# Side-chain swaps in a nanobody against a DUF302 protein

## The starting design and its pose

The starting design was a nanobody (VHH) modelled against a DUF302 domain-containing protein from Gammaproteobacteria. It lay across several target strands and reached a neighbouring helix and loops.

Target sequence: MKASLKSLSDNIAQANDLFYLNNKSLDTVIGIMDKSLRKQGMQAEAISIDCVPLNKKIVFLLHDAKPDQADIAFGNKAGDINSTRQISLSELTVPVILTFMQEYFT

Starting nanobody sequence: QLQLVESGGGLVQPGGSLRLSCEASGFSFGSLDLGWYRQAPGKQRELVAFIYFNGGTDYADSVKGRFTISRDNAKNTVYLQMNSLRPEDTAIYYCAALLDIGGLSWTYWGKGTPVTVSS

Modelled complex:
């Protein structure tokens, strides 16, 4: 696992724990796509946060072409991308990730 | 924010050509599959041509041999070259971006660019 993916994963896990403390009915599942995208030939890794009761996901994509940033998609299981963002990895802190979760899942 | 901006539509005579462009911004272009769909009045939206993140392509049978999809990752742009246009090609053409990650396929739609093939 690359250092950038590990760091982001740790921040997401911490944000997820904080989110749950105030939103106990909104179970979330974290998925790490460390190798699966690369096996498909994509030069990327991703982490998802799946809010199961709402059928909503946040996906953080780390593409090798821009190693210092993440592309974030906010979508649902109906096949819609509701919005996206690009943000530097240095700015993708626990409070910022928690804000994204609060804004999209609540 | 992911944005798709289509251009190149318009009025053309039968047998003519048009080149549609769709510039994507606000997301990693190399992670996106991209396509052109069209919708004629009174009909459902249909796939015209599709290009995967790795460059593989698919075409609707009705356009094979006449239309060519391509992508330029350096310019974050997908193109549809439309040759030998027919009146039945008249439609609004939509650029679409697909993010196919984790067994889910998410689609983002452009606003569309109209194409009219008429004498």
């Amino acid at each position: 696992m690359k250092a950038s993916l590990k760091s982001l994963s740790d921040n997401i896990a911490q944000a997820n724990d904080l989110f749950y403390l105030n939103n106990k009915s909104l179970d979330t599942v974290i998925g790490i796509m460390d190798k699966s995208l690369r096996k498909q030939g994509m030069q990327a890794e991703a982490i998802s946060i799946d809010c199961v009761p709402l059928n909503k996901k946040i996906v953080f994509l780390l593409h090798d072409a821009k190693p210092d940033q993440a592309d974030i998609a906010f979508g649902n299981k109906a096949g819609d991308i509701n919005s996206t963002r690009q943000i530097s990895l240095s700015e993708l802190t626990v409070p910022v990730i928690l804000t994204f979760m609060q804004e999209y899942f609540t | 924010q992911l944005q798709l901006v289509e251009s190149g539509g318009g009025l053309v005579q039968p047998g003519g050509s048009l080149r549609l462009s769709c510039e994507a911004s606000g997301f990693s272009f190399g992670s996106l599959d991209l396509g052109w769909y069209r919708q004629a009045p009174g009909k459902q939206r249909e796939l015209v041509a599709f290009i995967y993140f790795n460059g593989g392509t698919d075409y609707a049978d009705s356009v094979k041999g006449r239309f060519t999809i391509s992508r330029d990752n350096a310019k974050n742009t997908v193109y549809l070259q439309m040759n030998s246009l027919r009146p039945e090609d008249t439609a609004i053409y939509y650029c679409a971006a697909l993010l196919d990650i984790g067994g889910l396929s998410w689609t983002y739609w452009g606003k569309g660019t109209p194409v009219t093939v008429s004498s």

Outcomes came from scoring the interfaces of predicted structures, so both were computed and nothing was measured. Numbering is sequential along each chain and follows no antibody scheme.

The nanobody's first residues, Gln1 and Leu2, ran beside target Ser83 and Thr84. In the first binding loop, CDR1, Phe27 rested on target Leu61, Asp71, Ala73 and Thr84, while Ser28 met target His63 and Asp71. Ser31 and the CDR2 residue Phe53 both touched target Met42. In CDR3, Ile101 leaned on the target helix at Met33 and Leu37, Trp106 spread over the strands and an adjoining loop, and Thr107 formed a backbone hydrogen bond with target Gly79.

Each step changed the nanobody and was compared with the current lead, the best design up to that point.

## Contacts near target Met42 and Asp80

Step 1 changed serine 31 to valine, and the variant was superior by the score. Serine had touched only target Met42, whereas valine also reached target Leu61. Its branched hydrocarbon side chain probably suited these nonpolar neighbours better than a small hydroxyl-bearing one. Elsewhere, binder Thr107 gained a backbone hydrogen bond with target Ile81. The variant became the current lead.

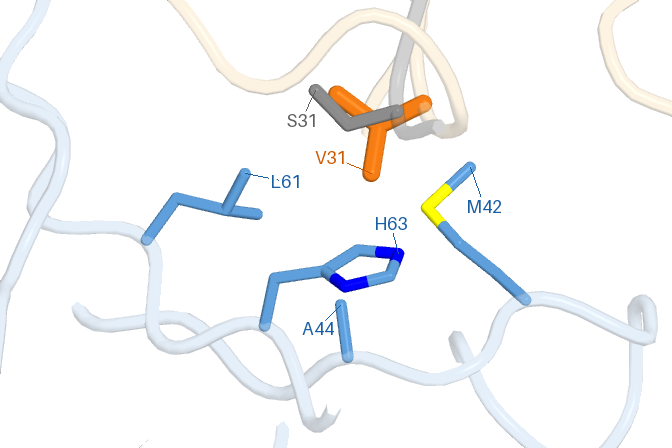
Serine 31 to valine, with the old side chain in gray, the new one in orange, and target Met42, Ala44, Leu61 and His63 in blue. In every panel, a dashed line is a polar contact in that particular model; the text counts only contacts that most of the models share.

In step 2, the swap of threonine 107 to lysine was expected to enhance affinity. Threonine had made backbone hydrogen bonds with target Gly79 and Ile81, while lysine only grazed target Gly79 and Asp80. Binder Trp106 also lost contact with target Phe74, so the close contacts did not explain the gain. Longer-range attraction between the positive lysine and the negative Asp80 may have contributed, although no salt bridge appeared. Lys107 was carried forward.

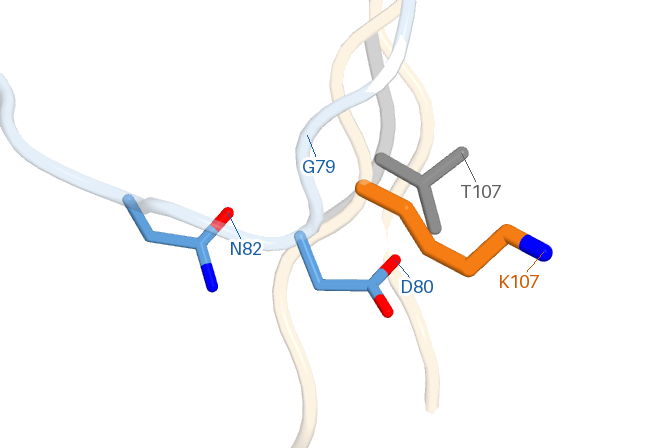
Threonine 107 to lysine, beside target Gly79, Asp80 and Asn82.

Step 3 took valine 31 to threonine and gave a design inferior by the score. Threonine kept the contacts with target Met42 and Leu61 and added target His63. The two side chains have nearly the same shape, but threonine carries a hydroxyl in place of a methyl group. A polar group was probably less welcome against this largely nonpolar patch, despite the extra contact. Val31 stayed.

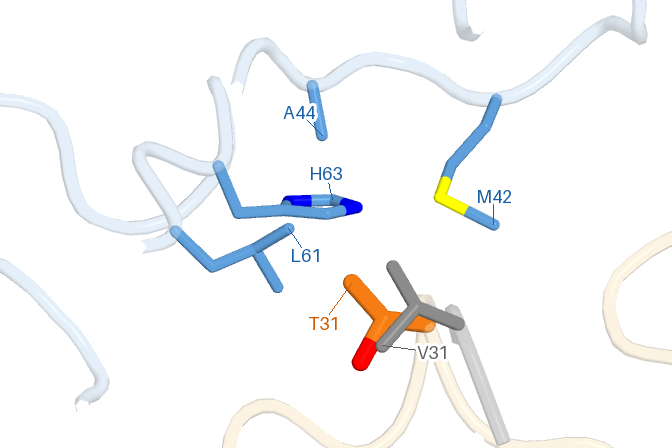
Valine 31 to threonine, with target Met42, Ala44, Leu61 and His63.

Changing lysine 107 to asparagine in step 4 was expected to reduce affinity. Asparagine restored the backbone hydrogen bonds with target Gly79 and Ile81, where lysine had made only glancing contact. Two neutral residues had now formed those bonds and still ranked below lysine, which suggested that positive charge near target Asp80 mattered more. The current lead kept Lys107.

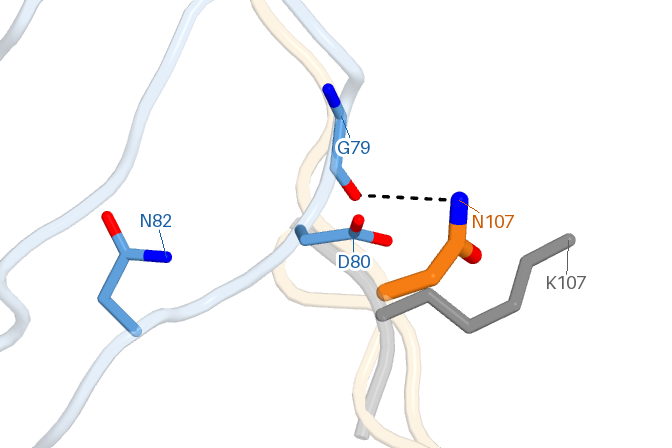
Lysine 107 to asparagine, next to target Gly79, Asp80 and Asn82.

## The strand face and its flanking loops

Step 5 combined phenylalanine 27 to glutamine with glycine 102 to tyrosine, and the result was far inferior by the score. Phe27 had covered target Leu61, Asp71, Ala73 and Thr84, and the backbone of Gly102 had hydrogen-bonded to target Lys57. The variant could not be placed reliably on the target, so its contacts were unknown. Removing an aromatic ring from the strands or crowding CDR3 with a bulky residue could each have been responsible. Neither swap was kept.

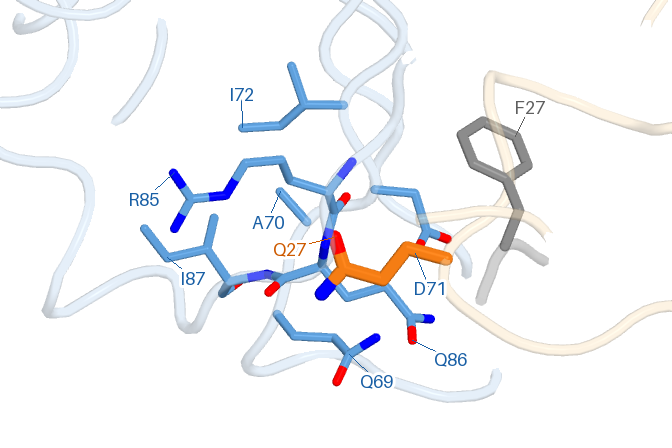
Phenylalanine 27 to glutamine, with the variant laid onto the earlier design's pose near target Gln69, Ala70, Asp71, Ile72, Arg85, Gln86 and Ile87.

Step 6 paired glycine 30 to leucine with serine 105 to arginine, which together were expected to enhance affinity greatly. Gly30 had made no consistent contact, but leucine settled against target His63. Arginine, like the serine before it, only brushed target Gly79. Nearby, binder Phe27 traded target Leu61 for Ile72, and binder Ser28 lost its contact with target His63 and a hydrogen bond to target Asp71.

Leucine may have helped by covering more surface, and arginine by adding positive charge near the loop bearing target Asp80. No variant separated their effects, and both entered the current lead.

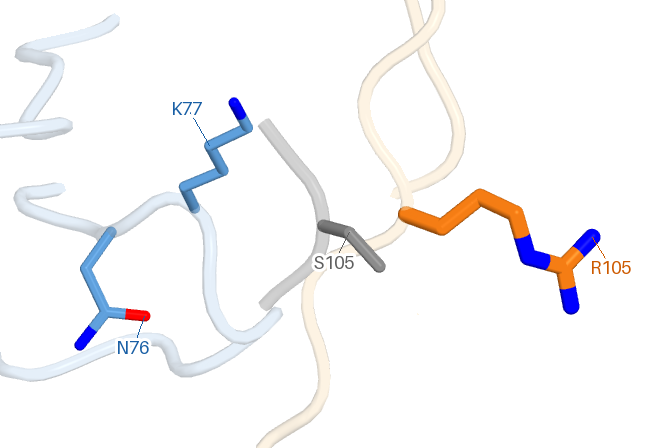
Serine 105 to arginine, shown with target Asn76 and Lys77.

In step 7, valine 31 to serine and lysine 107 to aspartate produced a design markedly inferior by the score. Valine had by now reached target Met42, Leu61 and His63, of which serine retained only Met42. Binder Phe27 and Ser28 gained contacts with target Leu61 and Asp71, respectively. In the current lead, Lys107 made backbone hydrogen bonds with target Gly79 and Ile81. Aspartate preserved them but brought a negative charge close to target Asp80. Repulsion was a plausible cause, though this step alone could not distinguish it from the lost valine contacts. The pair was dropped.

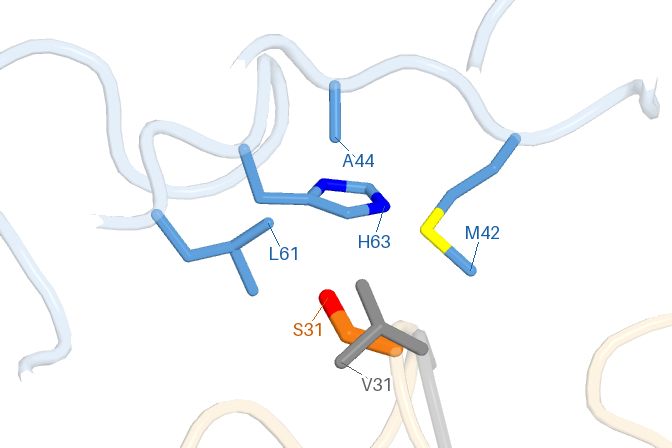
Valine 31 to serine, among target Met42, Ala44, Leu61 and His63.

Step 8 joined phenylalanine 53 to tyrosine with lysine 107 to aspartate, and a large reduction in affinity was expected. Phenylalanine had lain against target Gly41 and Met42. Tyrosine stayed on Met42 and hydrogen-bonded to the backbone of target Gln40, while Asp107 again sat near target Asp80. The recurrence of aspartate in two poor variants pointed toward charge repulsion, leaving the effect of tyrosine itself unknown. The current lead was unchanged.

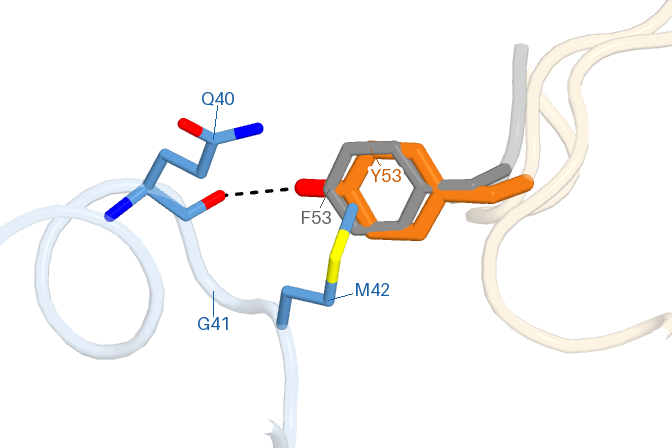
Phenylalanine 53 to tyrosine, beside target Gln40, Gly41 and Met42.

## The nonpolar surface between helix and strands

Step 9, isoleucine 101 to leucine, left the score about level. Isoleucine had touched target Leu37 and Met42, and leucine kept both while extending to target Leu61. Binder Phe27 also gained that contact, but binder Leu104 parted from target Lys57. The site appeared to accept either branching pattern in a nonpolar side chain of this size. Ile101 was retained.

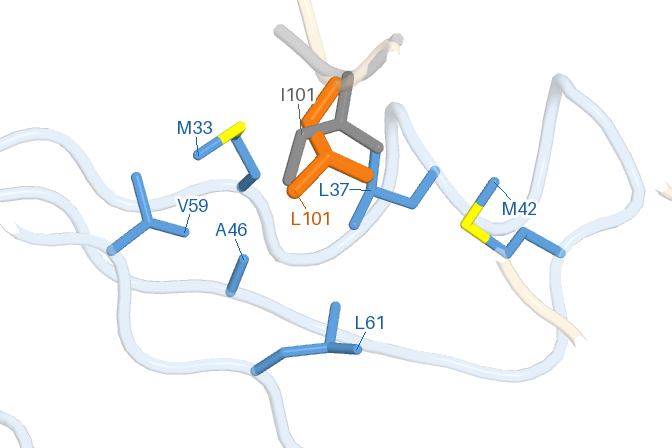
Isoleucine 101 to leucine, with target Met33, Leu37, Met42, Ala46, Val59 and Leu61.

The swap of phenylalanine 27 to tryptophan in step 10 was expected to reduce affinity sharply. Tryptophan maintained the contacts with target Asp71, Ile72, Ala73 and Thr84 and added target Leu61. Binder Ser28 gained a hydrogen bond to target Asp71, while the backbone of binder Gly26 lost its bond to target Thr84. The larger ring may have disturbed the seating of CDR1, although the contacts did not clearly account for so large a drop. Phe27 remained.

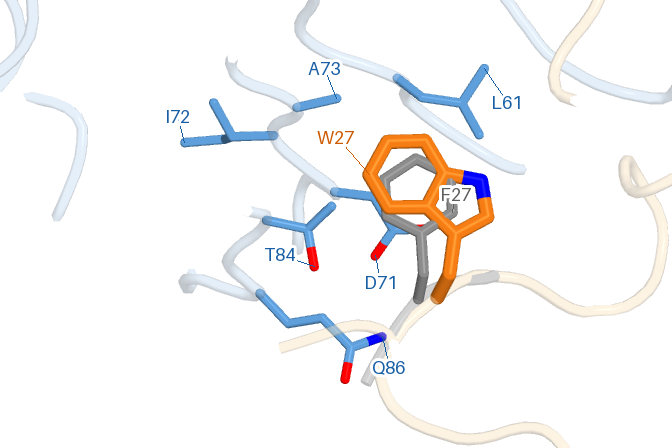
Phenylalanine 27 to tryptophan, against target Leu61, Asp71, Ile72, Ala73, Thr84 and Gln86.

Step 11 changed glycine 102 to valine and tryptophan 106 to serine, and by the score the variant was far inferior. Trp106 had spanned target Lys57, Val59, Ala73, Phe74, Gly75, Gly79 and Ile81 and hydrogen-bonded to the backbone of target Asn76. Serine reached only Ile81. Gly102 had skimmed target Met33 and Leu37, whereas valine engaged target Met33 and Val59 and bonded through its backbone to target Lys57.

The pose shifted, and despite some new contacts, binder Leu2, Phe27 and Ile101 lost target Thr84, Ala73 and Leu37, respectively. Loss of the broad indole ring was a likely cause, but valine could also have contributed. Both swaps were set aside.

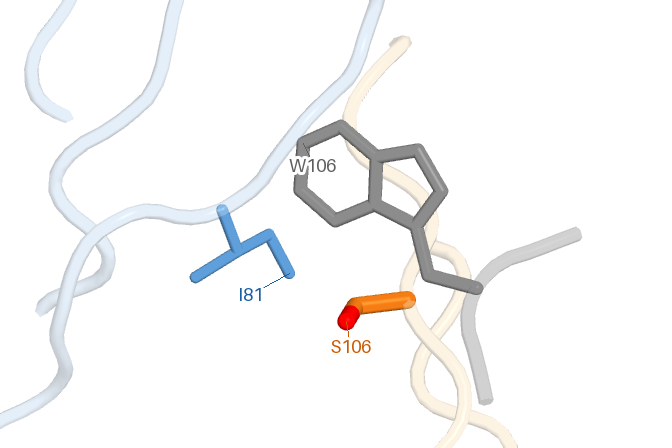
Tryptophan 106 to serine near target Ile81, with the old binder laid onto the new pose.

## Contacts around target Gln40, Met42 and Ile81

In step 12, phenylalanine 53 to leucine proved inferior by the score. The ring had rested on target Gly41 and Met42, but leucine scarcely reached Met42. Among other adjustments, binder Gly26 lost its hydrogen bond to target Thr84 and binder Ile101 gained target Leu61. A flat ring probably covered this loop better than a shorter, branched side chain could. The current lead kept Phe53.

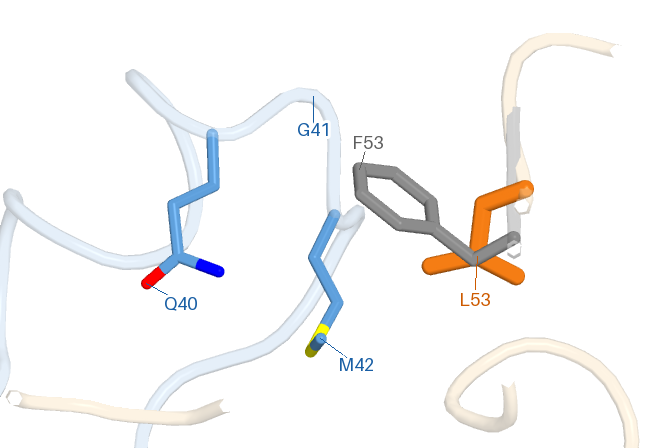
Phenylalanine 53 to leucine, with target Gln40, Gly41 and Met42.

Step 13 swapped tyrosine 108 to arginine, which was expected to reduce affinity. Tyrosine had leaned on target Ile81, whereas arginine made only faint contact with target Ile81 and Asn82. Binder Ile101 also lost target Met42. Positive charge was therefore not favored everywhere along CDR3, and here an aromatic face seemed the better partner for the target's isoleucine. Tyr108 stayed.

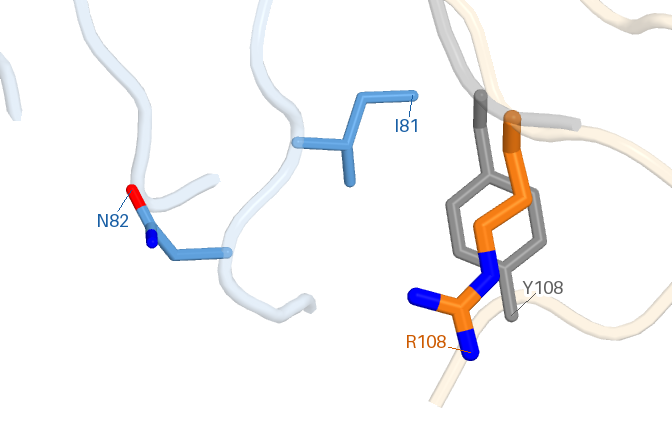
Tyrosine 108 to arginine, beside target Ile81 and Asn82.

With tryptophan 106 to asparagine in step 14, the design was greatly inferior by the score. Asparagine touched target Ile81 and hydrogen-bonded to its backbone but gave up the rest of the tryptophan's footprint. Binder Lys107 lost its backbone bond with target Gly79, and binder Tyr108 came away from target Ile81. Gains elsewhere, including binder Leu104 on target Val59, did not compensate. This single swap supported the view that Trp106 anchored CDR3, and it was not adopted.

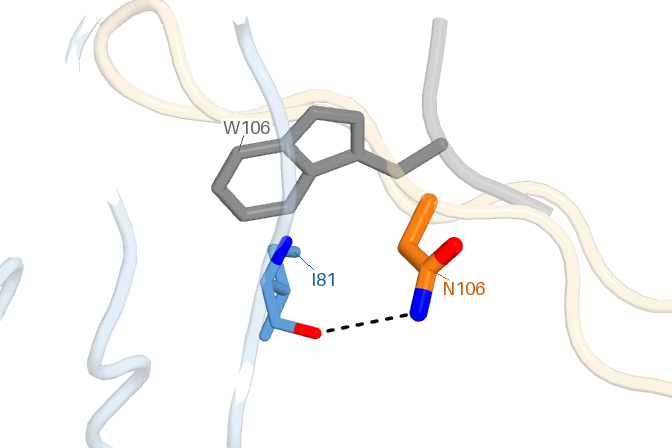
Tryptophan 106 to asparagine at target Ile81, with the old binder superimposed on the new pose.

Step 15 changed serine 28 to asparagine, and affinity was expected to fall steeply. The backbone of Ser28 had hydrogen-bonded to target Asp71. Asparagine instead touched and hydrogen-bonded to target Gln40 in the helix, and the nanobody adopted a different pose. The original arrangement may have depended on a small residue at this point in CDR1. Ser28 was retained.

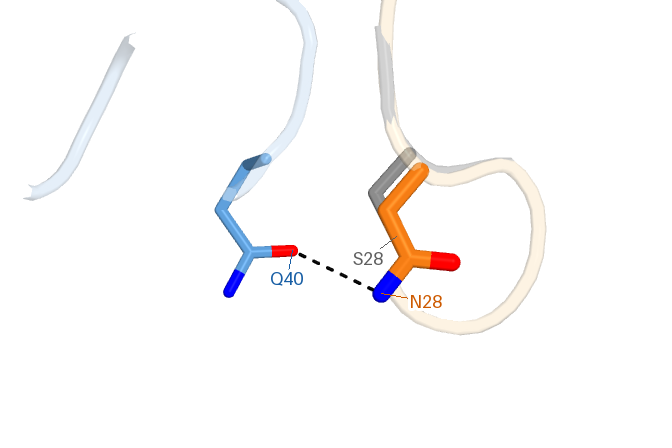
Serine 28 to asparagine beside target Gln40, with the old binder laid onto the new pose.

Step 16 took valine 31 to serine on its own, and the variant was roughly equivalent to the current lead by the score. Serine kept target Met42 and lost target Leu61 and His63, while binder Phe27 picked up Leu61 and binder Ser28 added contact with target Asp71. Valine's advantage in step 1 thus seemed to depend on its surroundings, perhaps fading once binder Leu30 supported the loop. The result also implicated Asp107 as the main cause of the loss in step 7. Val31 stayed in place.

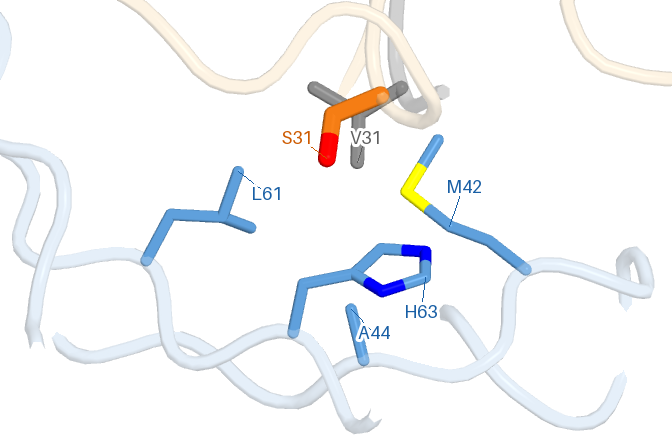
Valine 31 to serine, shown with target Met42, Ala44, Leu61 and His63.

## The whole interface

The best design overall was the one from step 6, which carried glycine 30 to leucine, serine 31 to valine, serine 105 to arginine and threonine 107 to lysine. It was far superior to the starting design by the score, and its interface was predicted with confidence.

Final nanobody sequence: QLQLVESGGGLVQPGGSLRLSCEASGFSFLVLDLGWYRQAPGKQRELVAFIYFNGGTDYADSVKGRFTISRDNAKNTVYLQMNSLRPEDTAIYYCAALLDIGGLRWKYWGKGTPVTVSS

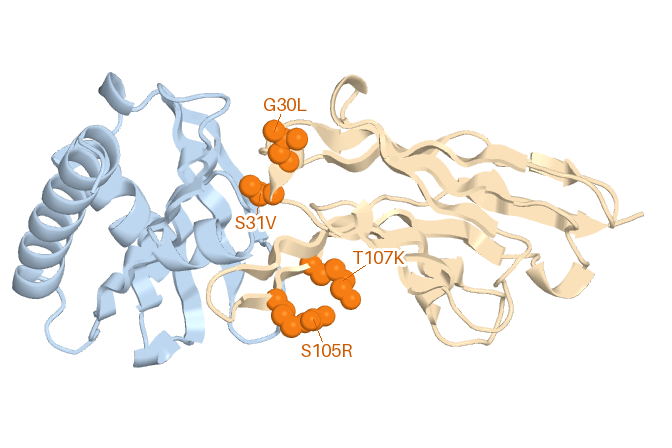
The whole final complex, with the target in pale blue, the binder in pale orange and the side chains that differ from the start as orange spheres.

The predictions favored a binder with two aromatic anchors on the target's strands, tryptophan at 106 and phenylalanine at 27, supported by backbone hydrogen bonds to target Asp71, Gly79, Ile81 and Thr84. Around these, they preferred aromatic rings at binder positions 53 and 108, isoleucine or leucine at 101, serine at 28, and a positive lysine at 107 near target Asp80. Leu30 and Arg105 were favored as a pair. Valine was preferred at 31 before that pair arrived, after which serine served about as well.

The predictions argued most strongly against small polar residues at binder position 106, a negative charge at 107, tryptophan at 27 and asparagine at 28. Threonine at 31, asparagine at 107, leucine at 53 and arginine at 108 carried smaller penalties. Extra contacts alone did not reliably raise predicted affinity, which appeared to depend more on matching each side chain's size, polarity and charge to its patch of the target.